# A minibinder for a DUF4426 domain-containing protein, one change at a time

The target is a DUF4426 domain-containing protein from Gammaproteobacteria; the binder is a minibinder of 86 residues.

Target sequence: MANPVIADSMIPEARVMDQEPVQLGSYQIYFSAFNSTFIPPSVAEQYNLRRGGRYGIVNIAIRDVAAGDMGKAVTGRISGHTMNLLTQKTNLQFSEVTEGSAIYYLADFKFSDEELLKFAIDVTPQGSSRSETLRFEQTFYK

Starting binder sequence: EIIFKPGGEVVEIEGKKLRIVEMKLKKIKKSKKKHYDLYRAIITLKDEKGNEYKATLDAELPKAQIKNAYRQIVFLLNFSKLLELQ

Modelled complex:
């Protein structure tokens, strides 16, 4: 899904990376995952997220671009799991988080240092008869 | 320096809806943490009327997967109070 820029080691100074969202009709679906220590402790406490070097956060956002020039954040149904290299699955528990007009779906997950996790996340925007399954992998570091 | 080409993300900072038009990421120094370096992100944003804004933040980011930093930073901007006018 994300644009893999693999062979840019010889030009370390300037690179261009495309960050296209997943399209589903008029909806655009954004996702990211990162070590939970990236967010402030107050944000983690406010939203009941586990924060620490061994926990990650995955974030999903849905925008409906048919709702004008800037589009509109919309709600949806979000479910999914991680899978490690031993094919062990762990379900993700998503919570809806709002900040101003922004709407995010956040789930925390545990990981070991340098662990590669595979994600499969089903996204159904509110009012859509269609769903999209996001599949990606990422390595996490303490 | 890395330049990210946005995918149309919109954030809300200090009550303003802003579209990200560019993010530059520059390594500042090595982190004490093995897998991380310290980076400065400089983000250019526009409102619906075309007014331009800049935001700057520093973050420790995983150097082997720095390409994943874009959306990580976009998320944080929604919770940020660090908006600088042009």
């Amino acid at each position: 899904m994300a644009n893999p820029v693999i062979a840019d080691s010889m030009i370390p100074e300037a690179r261009v990376m495309d960050q296209e969202p997943v399209q589903l009709g008029s909806y655009q679906i954004y996702f990211s995952a990162f070590n939970s220590t990236f967010i402030p402790p107050s944000v983690a406490e406010q939203y009941n997220l586990r924060r620490g070097g061994r926990y990650g956060i995955v974030n999903i956002a849905i925008r409906d671009v048919a709702a004008g020039d800037m589009g509109k954040a919309v709600t949806g149904r979000i479910s999914g799991h991680t899978m490690n290299l031993l094919t062990q699955k762990t379900n993700l528990q998503f919570s809806e988080v709002t900040e101003g007009s922004a709407i995010y779906y956040l789930a925390d997950f545990k990981f070991s240092d340098e662990e590669l996790l595979k994600f499969a996340i089903d996204v159904t925007p509110q009012g859509s008869s269609r769903s999209e399954t996001l599949r990606f992998e990422q390595t996490f570091y303490k | 320096e890395i330049i990210f080409k946005p995918g149309g993300e919109v954030v809300e900072i200090e009550g303003k809806k802003l579209r990200i038009v560019e993010m530059k990421l520059k390594k500042i120094k090595k982190s004490k943490k093995k897998h991380y370096d310290l980076y400065r992100a400089i983000i250019t944003l526009k409102d619906e009327k075309g007014n331009e804004y800049k935001a700057t933040l520093d973050a420790e980011l995983p150097k082997a997967q720095i390409k994943n930093a874009y959306r990580q930073i976009v998320f944080l901007l929604n919770f940020s109070k660090l908006l600088e006018l042009q």

Every structure and every effect on binding described here is a plausible estimate from a structure prediction model, not a laboratory measurement.

## 1. Q72H

Q: The first change to the starting binder is Q72H, in helix 1. What does histidine do here in place of glutamine?

A: It is predicted to be deleterious, so the starting design remains the running best. Q72 packs against the target's F34 and F38, and H72 still does. The histidine side chain even adds a hydrogen bond to the backbone of the target's A33, and the binder's Q65 gains one to the backbone of T139. Against that, the binder's F79 loses its packing on Y47. These contacts do not account for the lower rank; a new hydrogen bond is no guarantee of a better prediction.

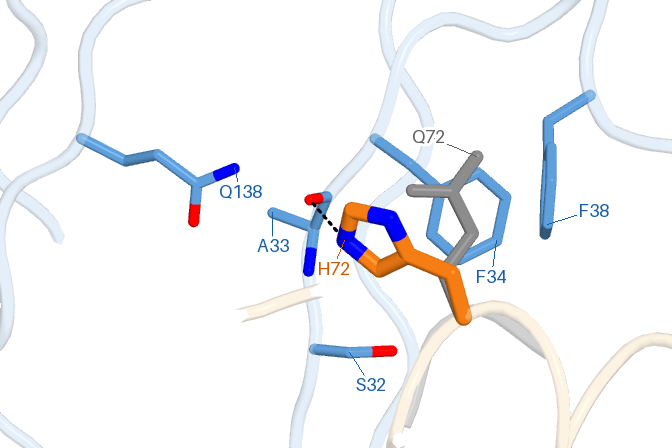
Close-up of Q72H, with the old side chain gray, the new one orange and the target's residues, including A33, F34 and F38, blue. These views use one predicted model apiece and draw its polar contacts as dashes; the text counts only contacts that most of the models share.

## 2. E1G, F4H and Y36M

Q: Three changes arrive together: E1G in the loop at the start of the chain, F4H in strand 1 and Y36M in strand 4. How does the trio fare?

A: The trio ranks lower than the running best and is not kept. E1 pairs backbone to backbone with the target's R15, and F4 packs on M17 and Q19; G1 and H4 hold no steady contact. Y36 packs on Y141 and K142 while its side chain hydrogen-bonds to the backbone of Y141, whereas M36 only grazes those two residues. The pose also moves, and I3 and K5 lose backbone pairing with the target. Methionine cannot replace tyrosine's hydroxyl, which probably hurts at Y141, but the three changes cannot be separated.

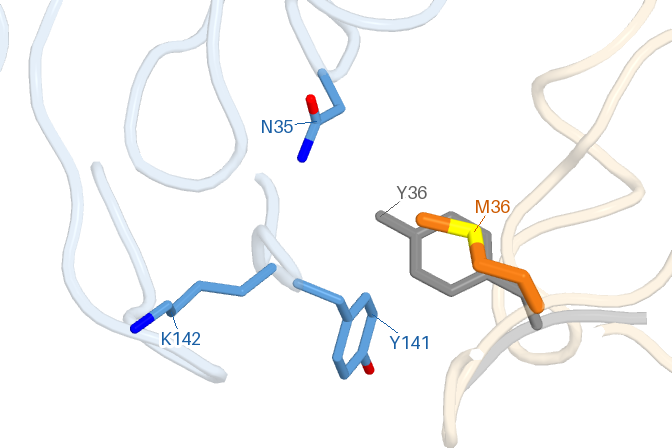
Close-up of Y36M beside the target's N35, Y141 and K142.

## 3. L76Y

Q: L76, in helix 1, becomes tyrosine. Is the larger aromatic side chain a good exchange?

A: Yes, this one is favored by the calculation: L76Y ranks higher and is carried forward in the new running best. L76 packs on the target's F38 and P40, and Y76 packs on the same pair. Elsewhere the binder's Y36 loses its packing on K142, and L61 loses F38. Since the partners at this position do not change, the gain may come from the broader aromatic surface that tyrosine offers them.

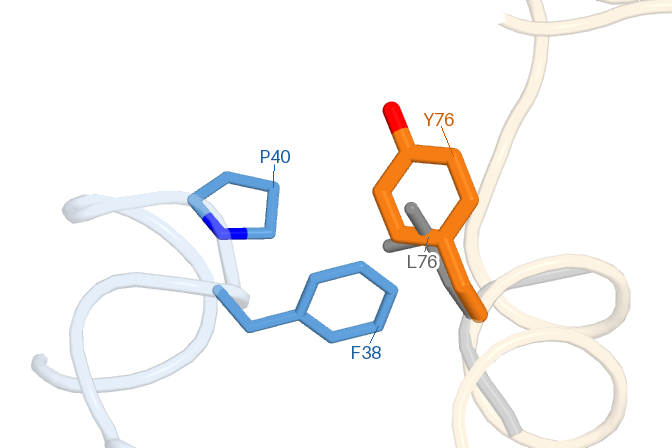
Close-up of L76Y beside the target's F38 and P40.

## 4. Y70R, Q72E and F75Y

Q: Helix 1 now takes three changes at once: Y70R, Q72E and F75Y. What becomes of the complex?

A: The combination is predicted to destabilize it strongly, and the running best stands. Y70 packs on the target's Q19, while R70 finds no steady partner. E72 keeps the packing on F34 and F38. Y75 still packs on F34, I39, N59 and L106 but gives up Y104. Further away, E1 and K5 lose backbone pairing with R15 and Q19. One likely contributor is the negative charge that E72 sets against two phenylalanines, though no single change can be blamed.

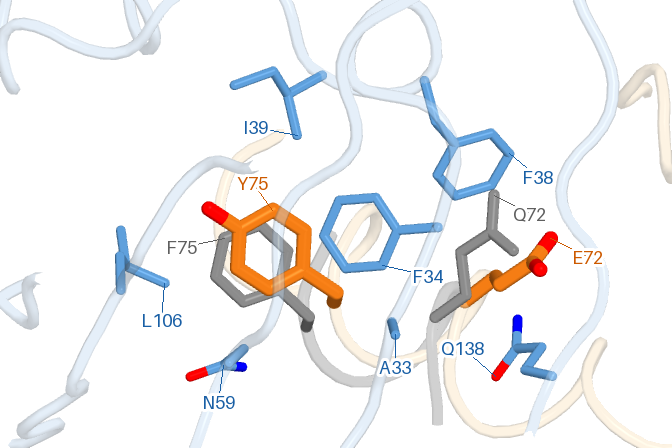
Close-up of F75Y and Q72E beside the target's F34, F38, I39, N59 and L106.

## 5. K17R, I73R and Y76W

Q: Next come K17R in strand 3, with I73R and Y76W in helix 1. Does an even larger aromatic at position 76 help in this company?

A: Not in this set, which ranks far lower and is dropped. K17 and R17 alike only brush the target's M70 and S101. I73 lightly touches F38, but R73 has no steady contact. W76 keeps F38 and loses P40. The pose shifts, and the binder's K67 no longer packs on M17. Putting a charged arginine where a greasy isoleucine met F38 is probably unfavorable, but the share owed to W76 is unknown.

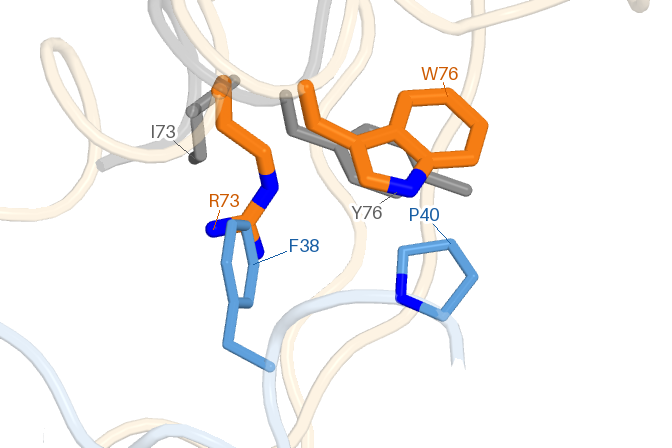
Close-up of Y76W and I73R beside the target's F38 and P40.

## 6. N78H

Q: N78, in helix 1, is changed alone to histidine. Does the ring matter?

A: Hardly: N78H is predicted to be neutral, and the running best keeps N78. Both residues pack on the target's A102 and Y104, and both hydrogen-bond to Y104. Around them, contacts are traded: the binder's R71 gains packing on Y30, while G7 loses the hydrogen bond its backbone makes to Y30. Histidine, like asparagine, is polar and can hydrogen-bond, which may be why the exchange costs so little.

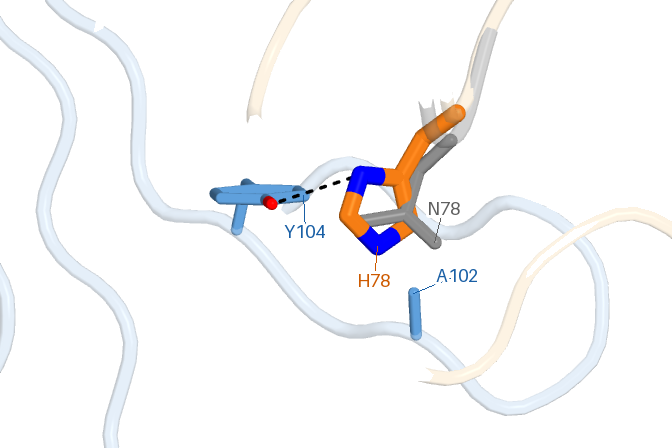
Close-up of N78H beside the target's A102 and Y104.

## 7. F79L

Q: F79 lies near the end of helix 1. What happens when it shrinks to leucine?

A: The calculation sees no real difference, so the running best is unchanged. F79 packs on the target's V43, Y47, V97, E99 and Y104; L79 keeps only Y47 and E99. Losing three partners without a lower rank suggests that this site does not depend on a full aromatic ring. Leucine is smaller but still greasy, which is perhaps enough.

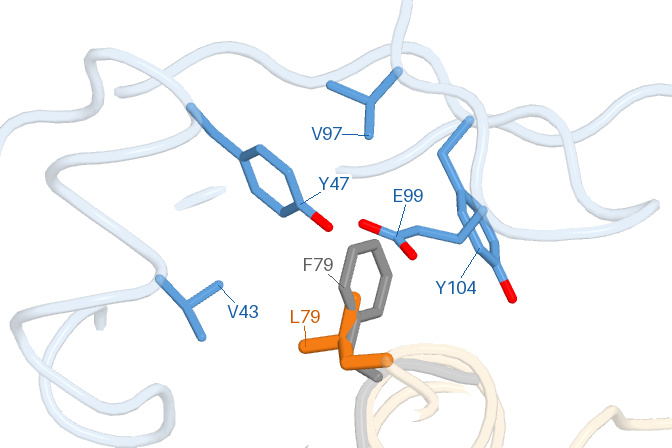
Close-up of F79L beside the target's V43, Y47, V97, E99 and Y104.

## 8. G8P, K34E and H35R

Q: Three loop positions change together: G8P, K34E and H35R. Does rearranging the charges alter the prediction?

A: Overall the set ranks level with the running best and is not adopted. The backbone of G8 hydrogen-bonds to the target's R63; P8 instead packs on P21 and Y30. K34 loses its salt bridge with E114 on becoming glutamate. H35, which hydrogen-bonds to E114 and packs on E114 and Y141, becomes an arginine that forms salt bridges with D113 and E114 and still packs on Y141. The positive charge of R35 beside two acidic residues may offset what K34 gives up.

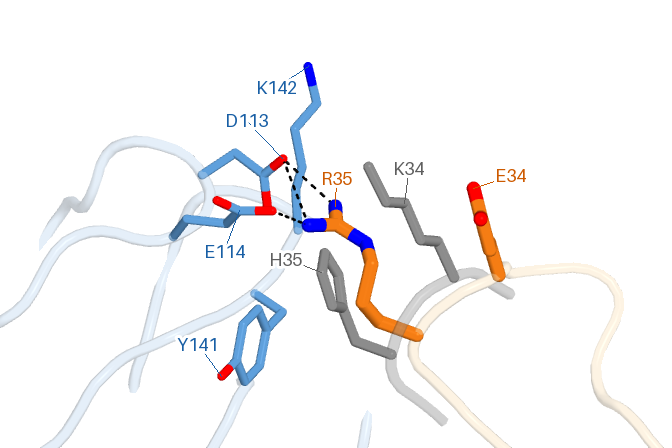
Close-up of H35R and K34E beside the target's D113, E114, Y141 and K142.

## 9. R19K, Y76E and N78K

Q: This trial combines R19K in strand 3 with Y76E and N78K in helix 1. How well are these charged side chains received?

A: Together they are predicted to impair binding, and none is kept. R19 packs on the target's M70 and its side chain hydrogen-bonds to the backbone of D69; K19 keeps only the packing. E76 barely meets F38 and loses P40. K78 holds on to Y104 but gives up the packing on A102 and the hydrogen bond. A negative charge is likely a poor match for F38 and P40, although the other two changes may share the cost.

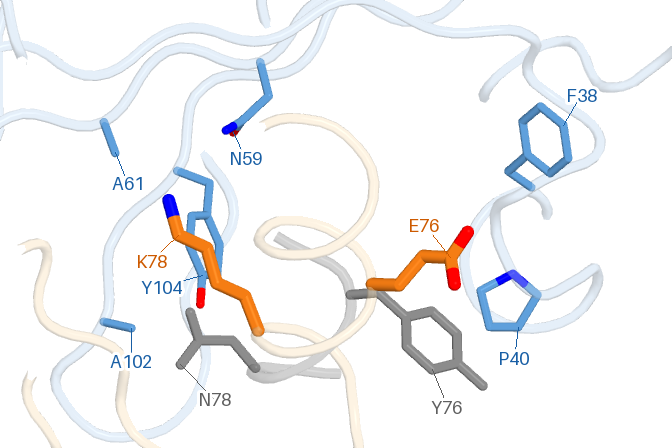
Close-up of N78K and Y76E beside the target's F38, P40, A102 and Y104.

## 10. G7R, N78H and F79L

Q: N78H and F79L return, now joined by G7R in a loop near the start of the chain. Is the set more than its parts?

A: This time the calculation ranks the design higher, and all three changes join L76Y in the new running best. The backbone of G7 pairs with Q19 and hydrogen-bonds to Y30; R7 instead forms a salt bridge with the target's E20 and packs on P21. H78 packs on A102 and Y104 without the hydrogen bond, and L79 keeps Y47 and E99. The binder's L57 and A59 also gain packing on F38. Since N78H and F79L are each neutral alone, the gain seems to need G7R or the combination. Arginine's positive charge suits acidic E20, but G7R is never tried by itself.

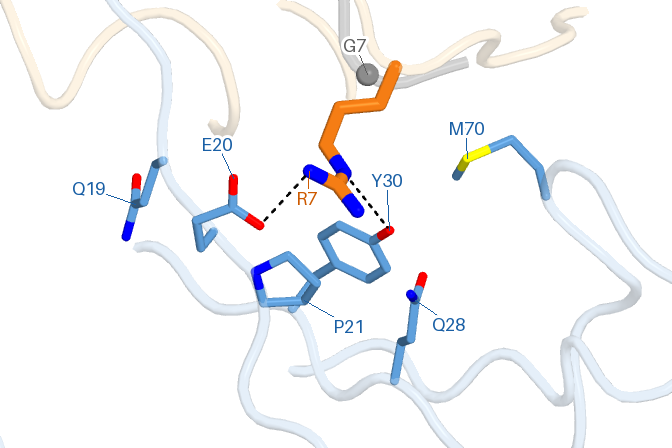
Close-up of G7R, with the old binder laid onto the new pose, beside the target's Q19, E20, P21 and Y30.

## 11. H35M, K67F and Y76I

Q: Three greasy side chains come in: H35M in a loop, with K67F and Y76I in helix 1. Does more hydrophobic surface pay?

A: Here it is strongly disfavored, and the running best stays. M35 still packs on the target's Y141 but loses H35's hydrogen bond to E114. F67 packs on R15 as well as M17, and I76 adds I39 to F38 and P40. Elsewhere, R7 loses its salt bridge with E20. New greasy contacts evidently do not rescue the set; methionine's inability to answer acidic E114 is one probable cost.

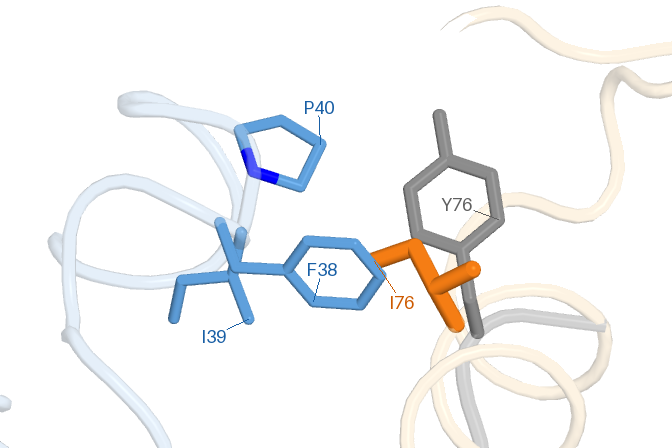
Close-up of Y76I beside the target's F38, I39 and P40.

## 12. I3E, P62L and V74G

Q: I3E falls in strand 1, P62L in strand 5 and V74G in helix 1. Can the complex absorb all three?

A: Apparently not: the set is predicted to be highly deleterious and is discarded. E3 pairs backbone to backbone with the target's A14 and V16, where I3 pairs with R15 and M17. L62 still packs on Y141, while G74 loses V74's faint touch on Y104. The pose shifts, Y36 comes off Y141, and L57 and A59 come off F38. Glycine tends to loosen helices, so V74G may contribute, but the trial does not isolate it.

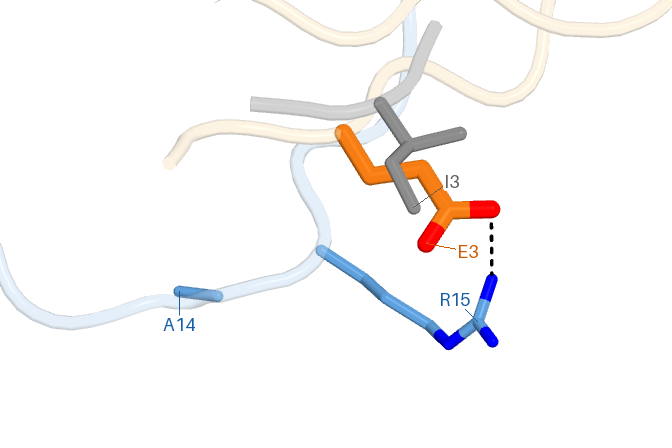
Close-up of I3E beside the target's A14 and R15.

## 13. I3M

Q: The same strand position now changes alone, from I3 to methionine. Is it sensitive?

A: Not to this change, which leaves the predicted ranking about where it was; I3 is retained. The backbone pairing again moves from R15 and M17 to A14 and V16, just as with I3E. That move alone is therefore unlikely to explain the previous drop. Both side chains are greasy, and the contacts made here are through the backbone, so a near tie is reasonable.

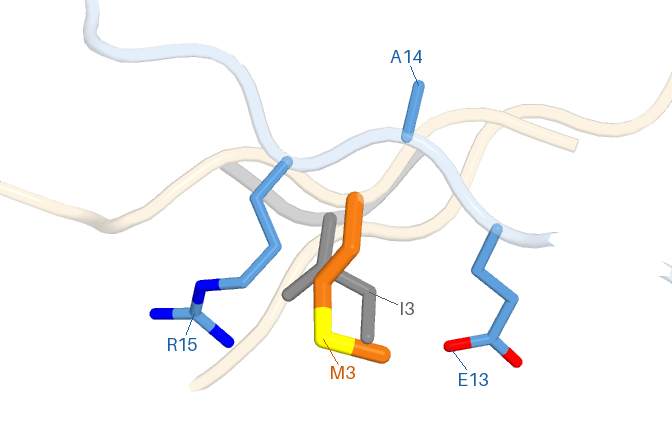
Close-up of I3M beside the target's E13, A14 and R15.

## 14. V74I

Q: V74, in helix 1, gains a little bulk as isoleucine. Does that strengthen its light touch on the target?

A: No clear effect is predicted, and the running best keeps V74. Both residues only skim the target's Y104. The binder's L79 gains packing on Y104, while R7 loses its salt bridge with E20 and L57 loses F38. Valine and isoleucine are so alike that a neutral result is unsurprising.

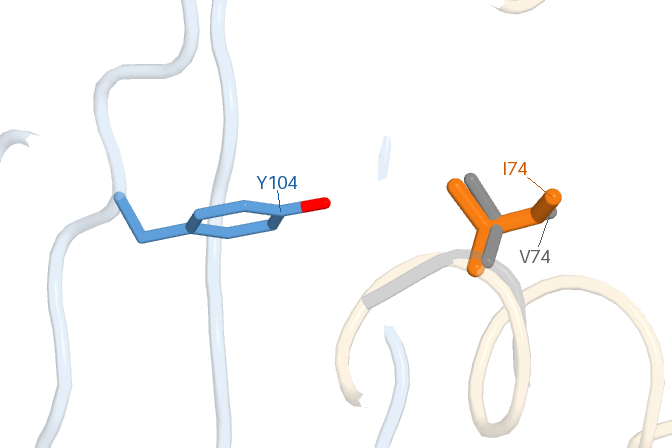
Close-up of V74I beside the target's Y104.

## 15. R7K, Q72E and I73V

Q: R7K keeps the positive charge in its loop, while Q72E and I73V alter helix 1. Is keeping that charge enough?

A: The whole set ranks far lower, so R7, Q72 and I73 all stay. K7 retains the salt bridge with the target's E20 but loses the packing on P21. E72 still packs on F34 and F38, and V73 still grazes F38. Meanwhile L57 loses F38, R71 loses Y30 and H78 loses A102. E72 again places a negative charge against two phenylalanines, a plausible but unisolated cause.

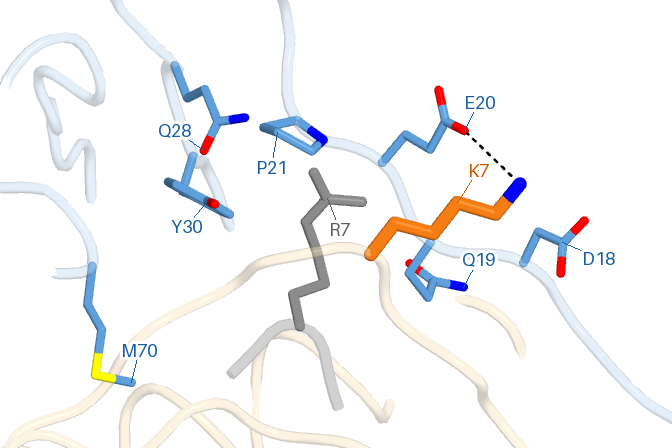
Close-up of R7K beside the target's E20, P21 and Y30.

## 16. K5M

Q: K5, in strand 1, swaps its charged side chain for methionine. Does the strand need the lysine?

A: By this prediction it does not: K5M is neutral and is not carried forward. K5 packs on the target's V16 and pairs backbone to backbone with M17; M5 reverses the two, packing on M17 and pairing with V16. The side chain of R7 also gains a hydrogen bond to the backbone of D18. Because backbone pairing persists, the side chain may matter less here.

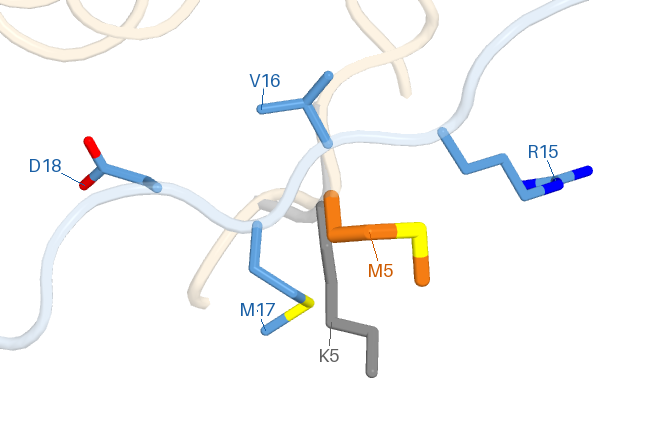
Close-up of K5M beside the target's V16, M17 and D18.

## 17. K5R, E12V and A64Y

Q: K5R in strand 1 is joined by E12V in strand 2 and A64Y in a loop. Do they shift the balance?

A: They rank about level with the running best, which remains as it is. R5 packs on the target's M17 and pairs with V16 through its backbone, as M5 does. Neither E12 nor V12 has a steady contact, and A64 and Y64 both just reach Y141. R7 gains packing on Y30 and a side-chain hydrogen bond to the backbone of D18. With two of the three sites touching the target so little, a small overall effect is plausible.

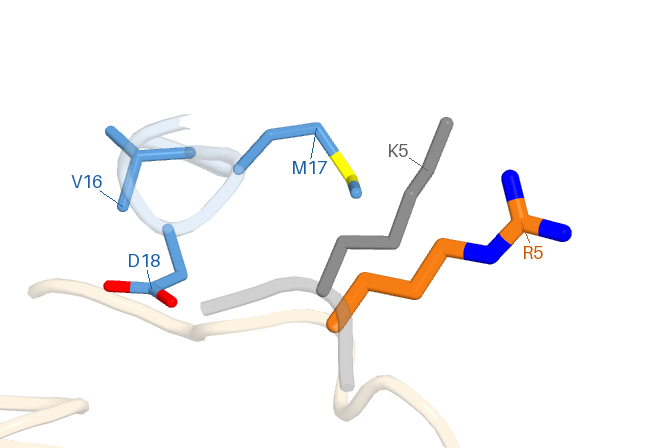
Close-up of K5R beside the target's V16, M17 and D18.

## The final design

The overall best is the design from trial 10, which carries G7R, L76Y, N78H and F79L and is predicted to improve binding over the start.

Final binder sequence: EIIFKPRGEVVEIEGKKLRIVEMKLKKIKKSKKKHYDLYRAIITLKDEKGNEYKATLDAELPKAQIKNAYRQIVFYLHLSKLLELQ

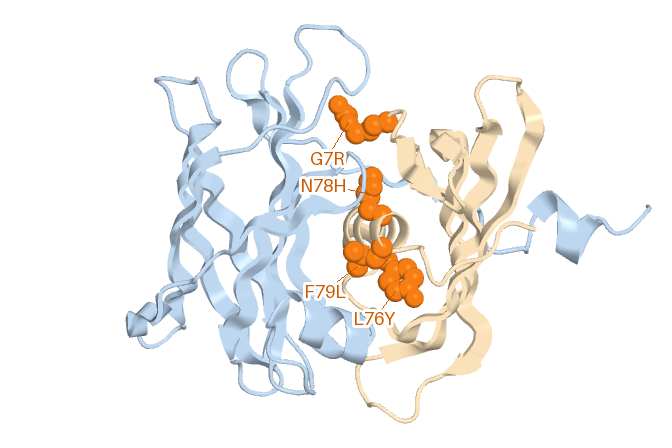
The whole final complex, target pale blue and binder pale orange, with the side chains that differ from the start as orange spheres.

## What this target wants from a binder

The predictions favor a helix that lays greasy and aromatic side chains on the target. F75 packs among F34, N59, Y104 and L106, and Y76 covers F38 and P40. At 76, tyrosine beats leucine in a direct comparison; tryptophan, glutamate and isoleucine appear only in losing sets, so their own effects are uncertain. At 72, glutamine is the safest choice: histidine alone ranks lower, and glutamate occurs in two sets that fall far.

Strand 1 works largely through its backbone, pairing with the target around R15 to M17. Its side chains have some freedom, since I3M and K5M are neutral, but a charge at position 3 is doubtful.

At the edges, charge and polarity should match the target. R7 faces E20, and H35 meets E114, where an arginine is tolerated within a neutral set. Y36 is worth keeping for Y141 and K142, though its replacement was never tested alone. Positions 78 and 79 are more forgiving: histidine and leucine are each neutral there.

What the predictions advise against is negative charge beside F34, F38 and P40, and trusting contacts alone: Q72H gains a hydrogen bond and still ranks lower.